# Editing an antibody Fv against reactive intermediate/imine deaminase

The target is reactive intermediate/imine deaminase: MKSIINTDKAPQPIGPYSQGIVADGGKLIFTAGQVGVNPATGDFVAGGIKEQVQQALENLKAVLEAGGGSLADVVKTTVFLKDLNDFAALNEVFALYFTQRQPARSAIQAARLPKDALVEIEAIAVV

The starting Fv is: VH: QITLKESGPTLVKPTQTLTLTCTFSGFDLETDFLNFSWIRQPPGKALEWLALIGDFQEPQNNPSLKSRLTVTKDTSKNQVVLTMTNMDPVDTATYYCARWETKDSKAYWGQGTLVTVSS VL: DIQMTQSPSSLSTSVGDRVTITCRASQGVSKYVAWYQQKPGKAPKLLIYEASKLTSGVASRFSGSGSGTDFTFTISSLQPEDVATYFCQQLYKLPTTFGQGTKLEIK

Predicted structure:
């Protein structure tokens, strides 16, 4: 079970994430980082940052479901971006996938991602 | 210009092991990544995906054939190799290698090679 | 495995006619459906990807639509060179799977 942390003693979120999450008991699921690759083609999805974020989140969803969880059980995401100027596009897609009790999140610009991926995302979930 | 070509035996006896090679050219593995599929088509029947090999995941085999299939690569020779054990007459098909290429919005297929399994 | 059920299995119609072929996925595949044309003795040729996107160099009379489980491929005005077998493929989940095909003929 997860509950949202919100305190006025720290800056309020500026996107679809929580300041923190308290997770109380249960099974932990840790995913590897996922890039915007369609596993059925073995290639990046067509388009740009929004499409690659969407595919990376679909890959995370599949991994979580195989582990007995769902995106709703995610308590923490870590996002690696090729270009931090893509932060607004990232938020737009995250808002579609994390609609309630949004996980805590870190998002940073990486020096380089595998095969010049635009994004890589990992997650921790509690079921 | 991306090209793919299958090579190997065209006749195999039942129980033998089939080895097919896909030779590719026309892209740079420093900036592009490896992704190739093996797909077969029995005469007059639907296409069947066999395996995928690429840079972002371990080789993936069709579960219905999993223990019979091995896919390997030799990037120094620009080759991907399919090995399929314990061949049976029902495995008679045209075998293709294929590559999905998102940058071009295209799929590239080799010409195919017919493999007949009979005694 | 996701099964792709294609309809009809064969179709005979006249030059200039509108042709419609459908595929139904046994579970949701989002927009990850491709459509191919295959002539005898040849490798498949990709026409449509992501359900509705036309491949470069493919005639505009070919189109696709759909999302989820129900997908449609259309030839707006059949030409003599369109005689072939057409089939769909889901590219959502491994093993990627193909429809059985629709043999298109001109009567």
């Amino acid at each position: 079970m997860k509950s949202i942390i919100n305190t006025d003693k720290a800056p309020q979120p500026i996107g679809p994430y929580s300041q923190g999450i308290v997770a109380d008991g249960g099974k932990l699921i840790f995913t590897a980082g996922q890039v915007g690759v369609n596993p059925a083609t073995g290639d990046f999805v067509a388009g740009g940052i929004k499409e690659q974020v969407q595919q990376a989140l679909e890959n995370l969803k599949a991994v979580l479901e195989a582990g007995g969880g769902s995106l709703a059980d995610v308590v923490k995401t870590t996002v690696f971006l090729k270009d931090l100027n893509d932060f607004a596009a990232l938020n737009e897609v995250f808002a579609l996938y994390f609609t309630q009790r949004q996980p805590a999140r870190s998002a940073i610009q990486a020096a380089r991602l595998p095969k010049d991926a635009l994004v890589e995302i990992e997650a921790i979930a509690v079921v | 210009q991306i090209t793919l070509k299958e090579s190997g035996p065209t006749l195999v006896k039942p129980t033998q092991t089939l080895t097919l090679t896909c030779t590719f050219s026309g892209f740079d593995l420093e900036t592009d990544f490896l992704n190739f599929s093996w797909i077969r088509q029995p005469p007059g029947k639907a296409l069947e995906w066999l395996a995928l090999i690429g840079d972002f995941q371990e080789p993936q085999n069709n579960p219905s054939l999993k223990s019979r299939l091995t896919v390997t690569k030799d990037t120094s020779k620009n080759q991907v190799v399919l090995t399929m054990t314990n061949m049976d007459p029902v495995d008679t098909a045209t075998y293709y290698c294929a590559r999905w290429e998102t940058k071009d919005s295209k799929a590239y297929w080799g010409q195919g090679t017919l493999v007949t399994v009979s005694s | 495995d996701i099964q792709m059920t294609q309809s009809p299995s064969s179709l005979s119609t006249s030059v200039g006619d509108r042709v419609t072929i459908t595929c139904r996925a046994s579970q949701g595949v989002s927009k990850y459906v491709a459509w191919y044309q295959q002539k005898p003795g040849k490798a498949p040729k990709l026409l449509i990807y992501e359900a509705s996107k036309l491949t470069s160099g493919v005639a505009s009379r070919f189109s696709g639509s759909g999302s989820g489980t129900d997908f449609t491929f259309t030839i707006s005005s059949l030409q003599p060179e369109d005689v072939a077998t057409y089939f769909c493929q889901q590219l959502y989940k491994l093993p990627t799977t193909f429809g059985q095909g629709t043999k298109l003929e001109i009567k």

Nothing here has been made or tested; all structures and binding effects are predictions.

## 1. H:T102->V

H:T102 sits in CDR-H3 (H: and L: mark the sequentially numbered heavy and light chains; target residues have no prefix). It hydrogen-bonds to D43 and the F44 backbone, and rests against F44 and A46. With H:T102->V, the binder is predicted to hold the target less tightly, so the starting Fv remains the current lead. The mutant cannot be placed reliably, but valine is nearly threonine's shape, which suggests that the hydroxyl matters.

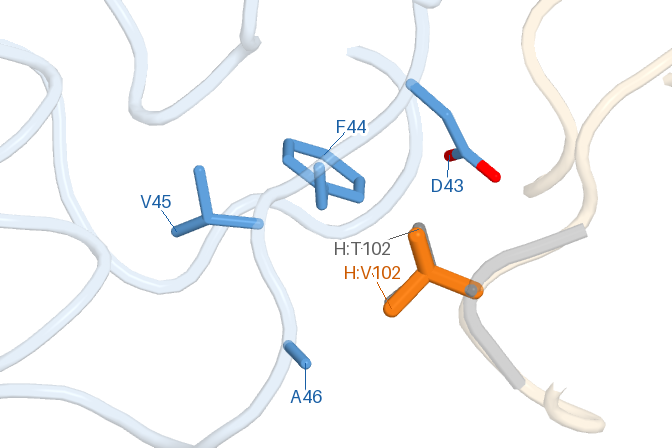
H:T102->V near D43, F44, V45 and A46, with the old side chain gray, the new one orange and target residues blue. Each close-up shows one of several predicted models, with close polar atoms joined by dashes; the text goes by what most predictions agree on, which may be fewer bonds.

## 2. H:E101->I

H:E101, in CDR-H3, holds its negative charge near the negative D43. Under H:E101->I, predicted affinity hardly moves, and the edit is dropped. Isoleucine only grazes D43, H:N35 gains a hydrogen bond to the G42 backbone, and H:F56 loses contact with F44. The like charges apparently cost little.

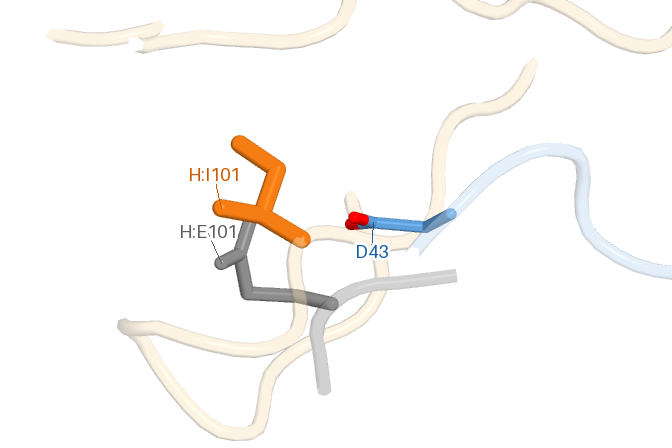
H:E101->I beside target D43.

## 3. H:F56->M

The ring of H:F56, in CDR-H2, lies against V35, V37, F44, P114 and K115. The H:F56->M mutant is expected to bind about as readily as the current lead, so phenylalanine stays. Methionine merely brushes V35 and P114; the contacts do not explain why this thinner packing is tolerated.

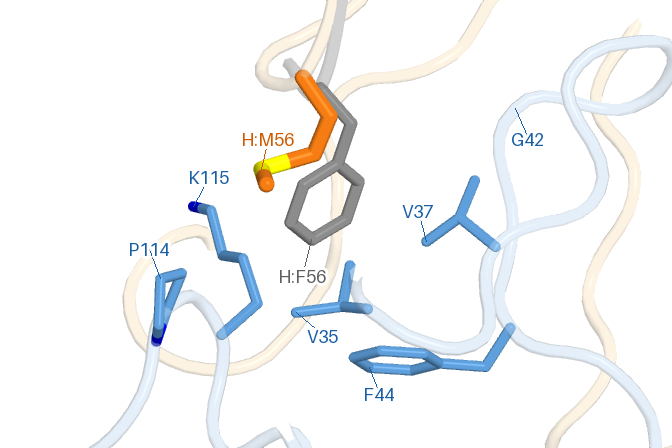
H:F56->M among target V35, V37, F44, P114 and K115.

## 4. H:F33->V

H:F33, in CDR-H1, contacts G42, D43 and K115. With H:F33->V, the modelled binder grips the target far more tightly and becomes the current lead. Valine keeps K115 and trades the other contacts for F44. A smaller side chain probably lets the loop settle where the ring is too bulky.

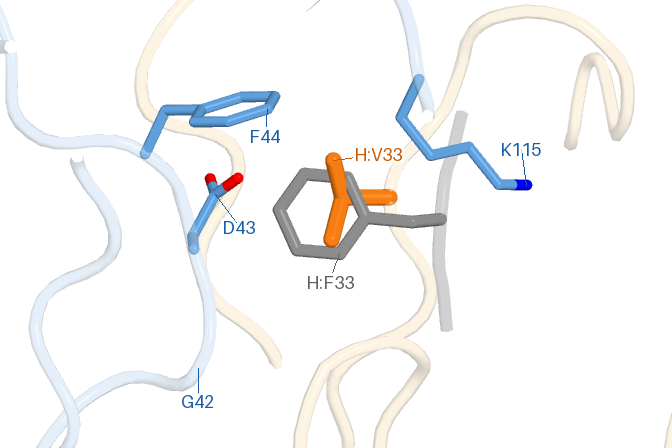
H:F33->V with target G42, D43, F44 and K115.

## 5. H:N35->Y

H:N35, in CDR-H1, sits against G42. Under H:N35->Y, predicted affinity falls sharply, and the edit is discarded. No dependable pose emerges, but glycine allows a close approach, and there is plausibly no room for a tyrosine ring.

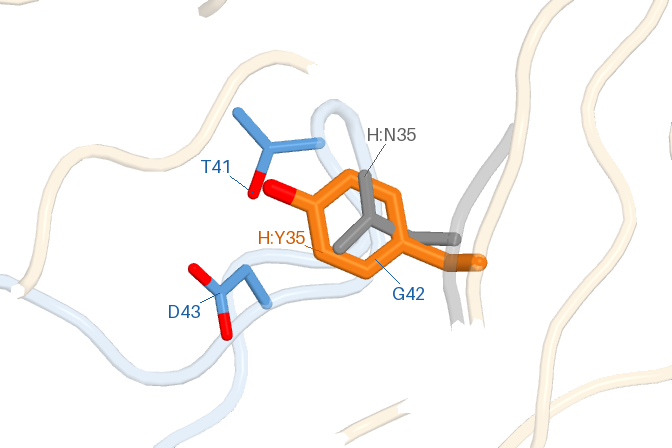
H:N35->Y near target T41, G42 and D43.

## 6. L:K53->R

L:K53, in CDR-L2, just reaches A46. The L:K53->R mutant is predicted to bind more readily than the current lead and replaces it. Arginine packs against A46, while L:Y32 gains a hydrogen bond to Q55. The charge is unchanged, so the benefit may come from arginine's longer reach and broader tip.

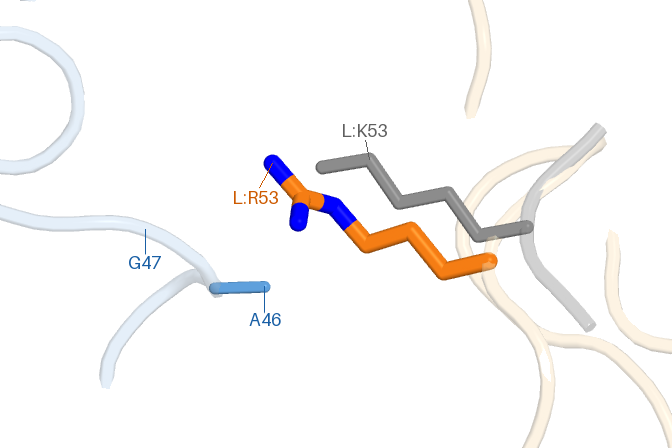
L:K53->R beside target A46 and G47.

## 7. L:Y92->K

L:Y92, in CDR-L3, makes glancing contact with A40. With L:Y92->K, computed binding is about as tight as before, and tyrosine stays. Lysine also skims A40, and L:T96 comes to rest on that alanine. Neither side chain at L:92 seems engaged enough to matter.

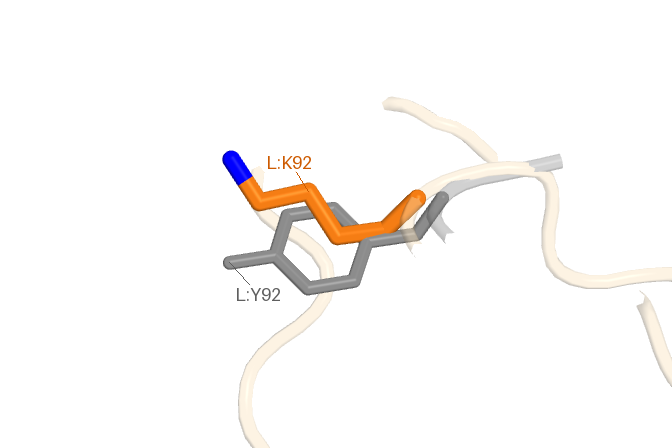
L:Y92->K, with no target residue close enough to draw.

## 8. H:V33->A

H:V33 packs against F44 and K115. Under H:V33->A, predicted affinity holds roughly steady, so valine is retained. Alanine keeps both contacts. H:D32 loses its backbone hydrogen bond to K115, while H:T102, L:Y49 and L:T96 gain packing. Smallness, more than valine's particular shape, seems to suit this position.

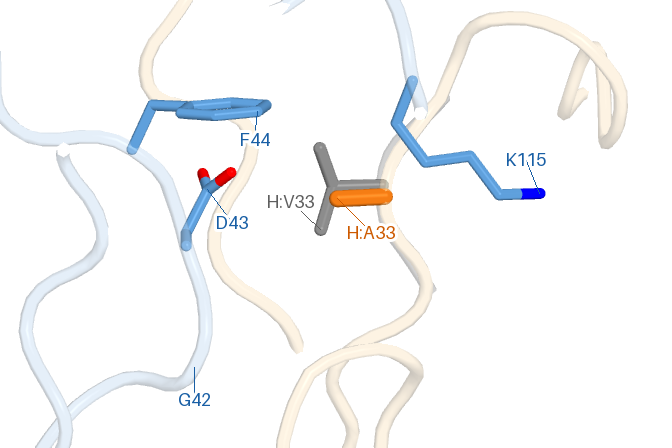
H:V33->A with target G42, D43, F44 and K115.

## 9. L:L91->R

L:L91, in CDR-L3, leans on T41 and hydrogen-bonds to N38 through its backbone. The L:L91->R mutant is expected to bind less readily than the current lead and is set aside. Arginine keeps both contacts, but H:W100 leaves D43 and the bond from L:Y32 to Q55 disappears. The long, charged side chain may unsettle its neighbors.

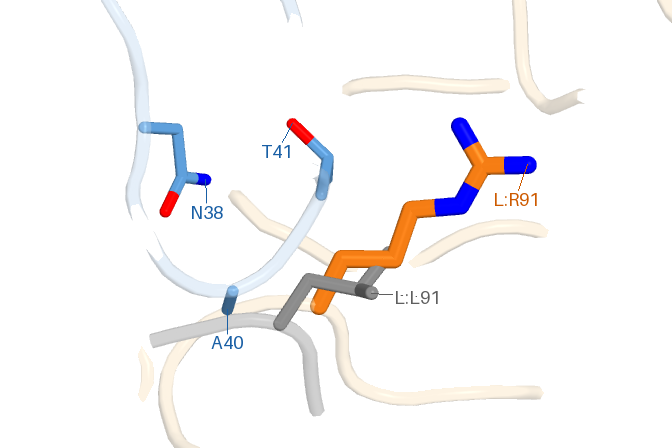
L:L91->R near target N38, A40 and T41.

## 10. L:Y32->F

L:Y32, in CDR-L1, hydrogen-bonds to Q55. With L:Y32->F, the binder is predicted to attach more tightly and becomes the current lead. Lacking the hydroxyl, the ring gives up Q55 and packs against V45. Covering this nonpolar side chain is probably worth more than a hydrogen bond that competes with water.

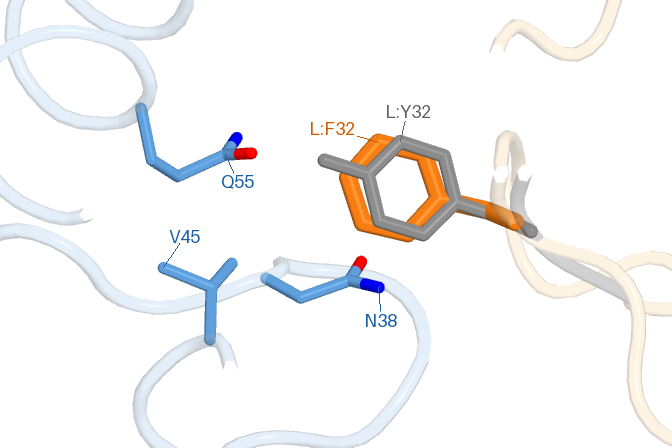
L:Y32->F with target N38, V45 and Q55.

## 11. H:L52->F

H:L52, in CDR-H2, rests on T41. Under H:L52->F, computed affinity moves downward, and leucine stays. Phenylalanine touches both T41 and G42, so lost contact is not the explanation. The rigid ring may crowd this stretch of the target loop.

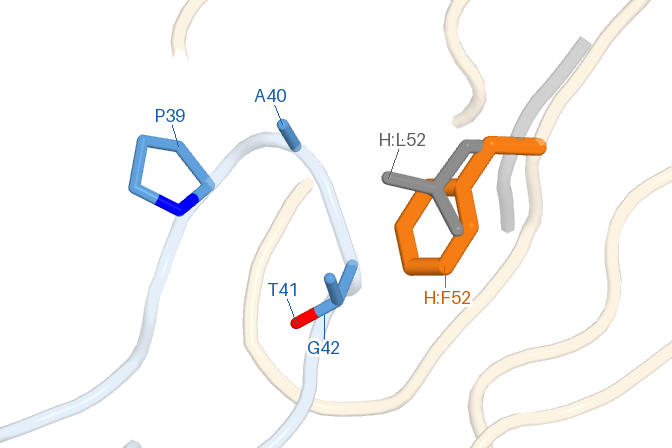
H:L52->F beside target P39, A40, T41 and G42.

## 12. L:E50->R

L:E50, in CDR-L2, packs against A46 and hydrogen-bonds to its backbone. The L:E50->R mutant is predicted to bind far less readily than the current lead and is rejected. Arginine only grazes A46 and E51. L:Y49 picks up A46, but L:R53 loses it and L:F32 loses V45. Glutamate likely accepts a hydrogen bond from the backbone NH, which arginine's side chain cannot do.

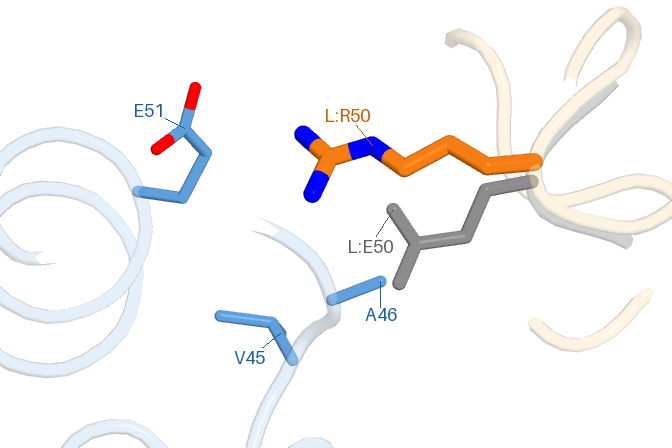
L:E50->R near target V45, A46 and E51.

## 13. H:T31->E

H:T31, in CDR-H1, lightly brushes R112, K115 and D116. With H:T31->E, modelled binding is about equally tight, and the edit is not kept. Glutamate finds no lasting partner, despite the positive charges nearby. H:E30 loses its backbone hydrogen bond to R112, while L:L91 gains contact with A40. This side chain seems peripheral.

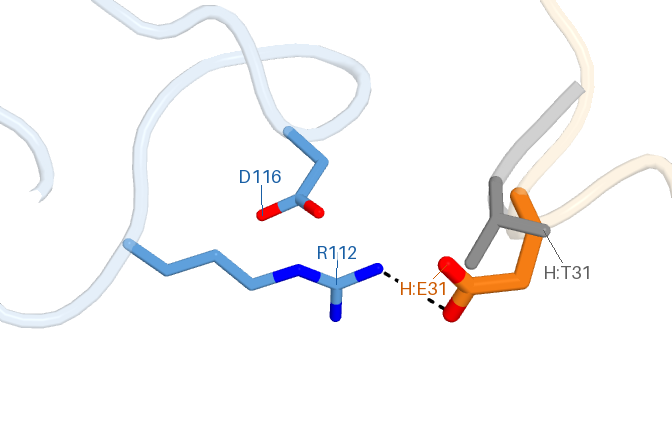
H:T31->E with target R112 and D116.

## 14. L:E50->W

In the current lead, L:E50 still touches A46 and bonds to its backbone. Under L:E50->W, predicted affinity drops steeply, so glutamate stays. Tryptophan makes no stable target contact, although L:F32 gains N38 and L:Y49 gains A46. Both replacements at L:50 forfeit the backbone hydrogen bond, making that the likely shared cause.

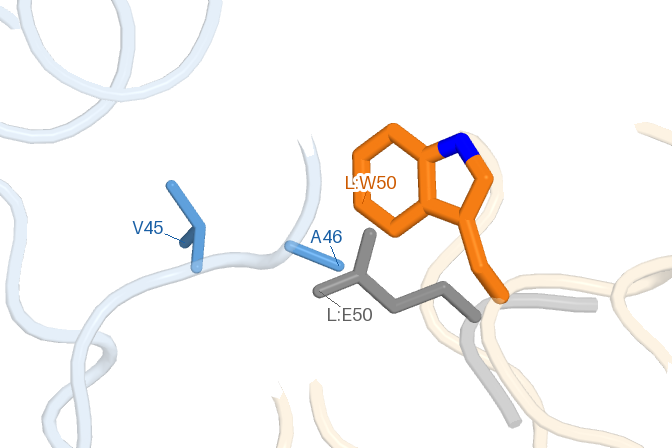
L:E50->W beside target V45 and A46.

## 15. H:W100->L

H:W100, in CDR-H3, lies against T41 and D43. The H:W100->L mutant is expected to bind much less readily than the current lead and is dropped. Leucine reaches only T41, and H:T102 loses its hydrogen bonds to D43 and F44. New contacts from H:V33 and H:N35 do not compensate. The large indole probably braces CDR-H3 so that those bonds can form.

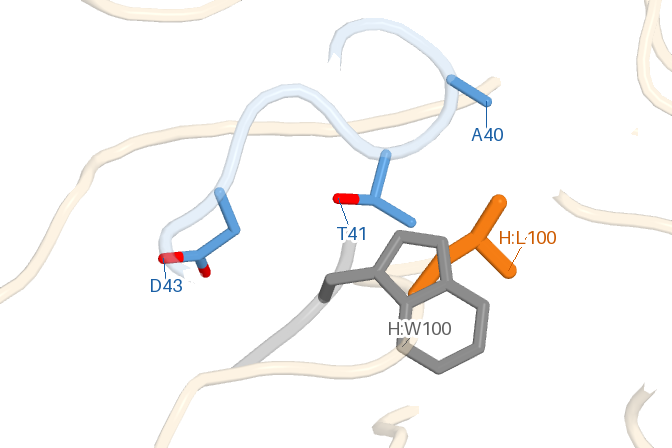
H:W100->L near target A40, T41 and D43.

## 16. L:V29->I

L:V29, in CDR-L1, has no persistent contact with the target. With L:V29->I, predicted binding is essentially as tight as before, and valine remains. Isoleucine also stays clear of the target, though L:L91 gains contact with A40. The extra carbon probably lies too far from the interface to matter.

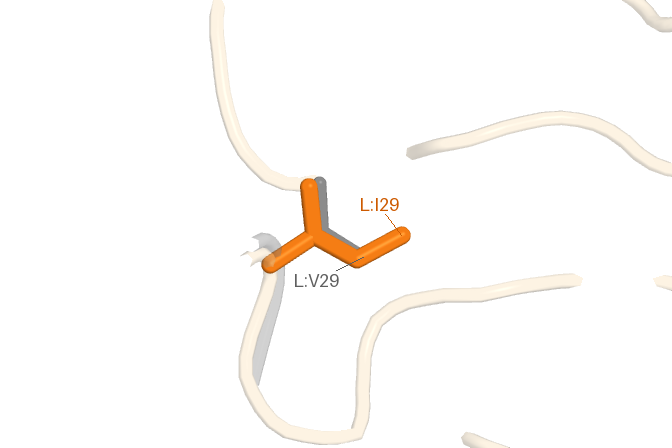
L:V29->I, with no target residue close enough to draw.

## 17. L:L91->R

In the current lead, now carrying L:F32, L:L91 packs against T41 and bonds through its backbone to N38. Under L:L91->R, computed affinity moves downward, and leucine is kept. As in mutant 9, arginine preserves the local contacts while H:W100 loses D43; this time H:T102 also loses a hydrogen bond to D43. The repetition suggests that arginine disturbs CDR-H3.

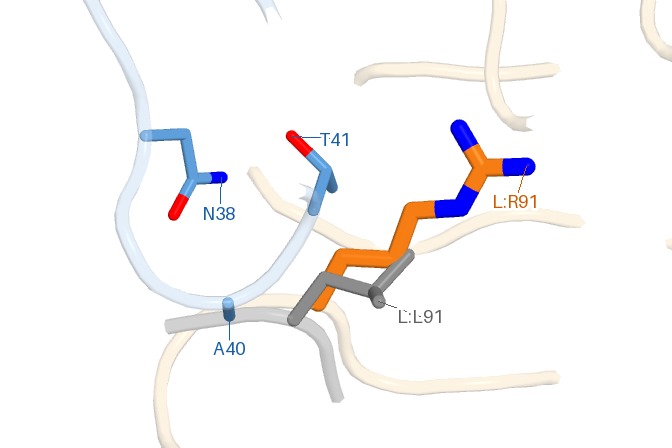
L:L91->R with target N38, A40 and T41.

## What this target wants from a binder

The best design combines H:F33->V + L:K53->R + L:Y32->F. It has a confidently modelled interface and is predicted to bind far more tightly than the starting Fv.

Its sequence is: VH: QITLKESGPTLVKPTQTLTLTCTFSGFDLETDVLNFSWIRQPPGKALEWLALIGDFQEPQNNPSLKSRLTVTKDTSKNQVVLTMTNMDPVDTATYYCARWETKDSKAYWGQGTLVTVSS VL: DIQMTQSPSSLSTSVGDRVTITCRASQGVSKFVAWYQQKPGKAPKLLIYEASRLTSGVASRFSGSGSGTDFTFTISSLQPEDVATYFCQQLYKLPTTFGQGTKLEIK

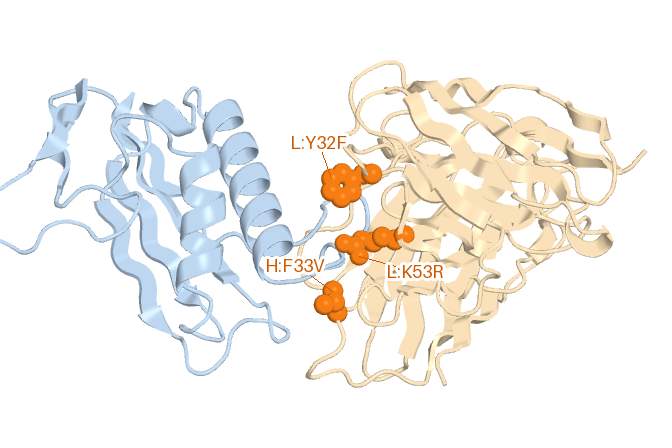
The final complex, with the target pale blue, the binder pale orange and the side chains of H:F33->V + L:K53->R + L:Y32->F as orange spheres.

The predictions favor a binder that grips the target loop from N38 to A46 with well-placed hydrogen bonds. That calls for a hydroxyl at H:102, facing D43 and the F44 backbone, a tryptophan at H:100 that appears to support it, and glutamate at L:50 for the A46 backbone.

Around these anchors, they favor a small nonpolar residue at H:33 against F44 and K115, phenylalanine at L:32 over V45, arginine at L:53 on A46, and leucines at H:52 and L:91 against T41. K115 is also held by the CDR-H1 backbone and a salt bridge from H:D55, a residue no mutant probes. H:F56 covers a largely nonpolar patch, where methionine does about as well. The edits tried at H:31, H:101, L:29 and L:92 make little difference.

The predictions disfavor aromatic rings near G42, at H:33, H:35 or H:52, as well as arginine at L:91 and edits that remove the anchoring hydrogen bonds.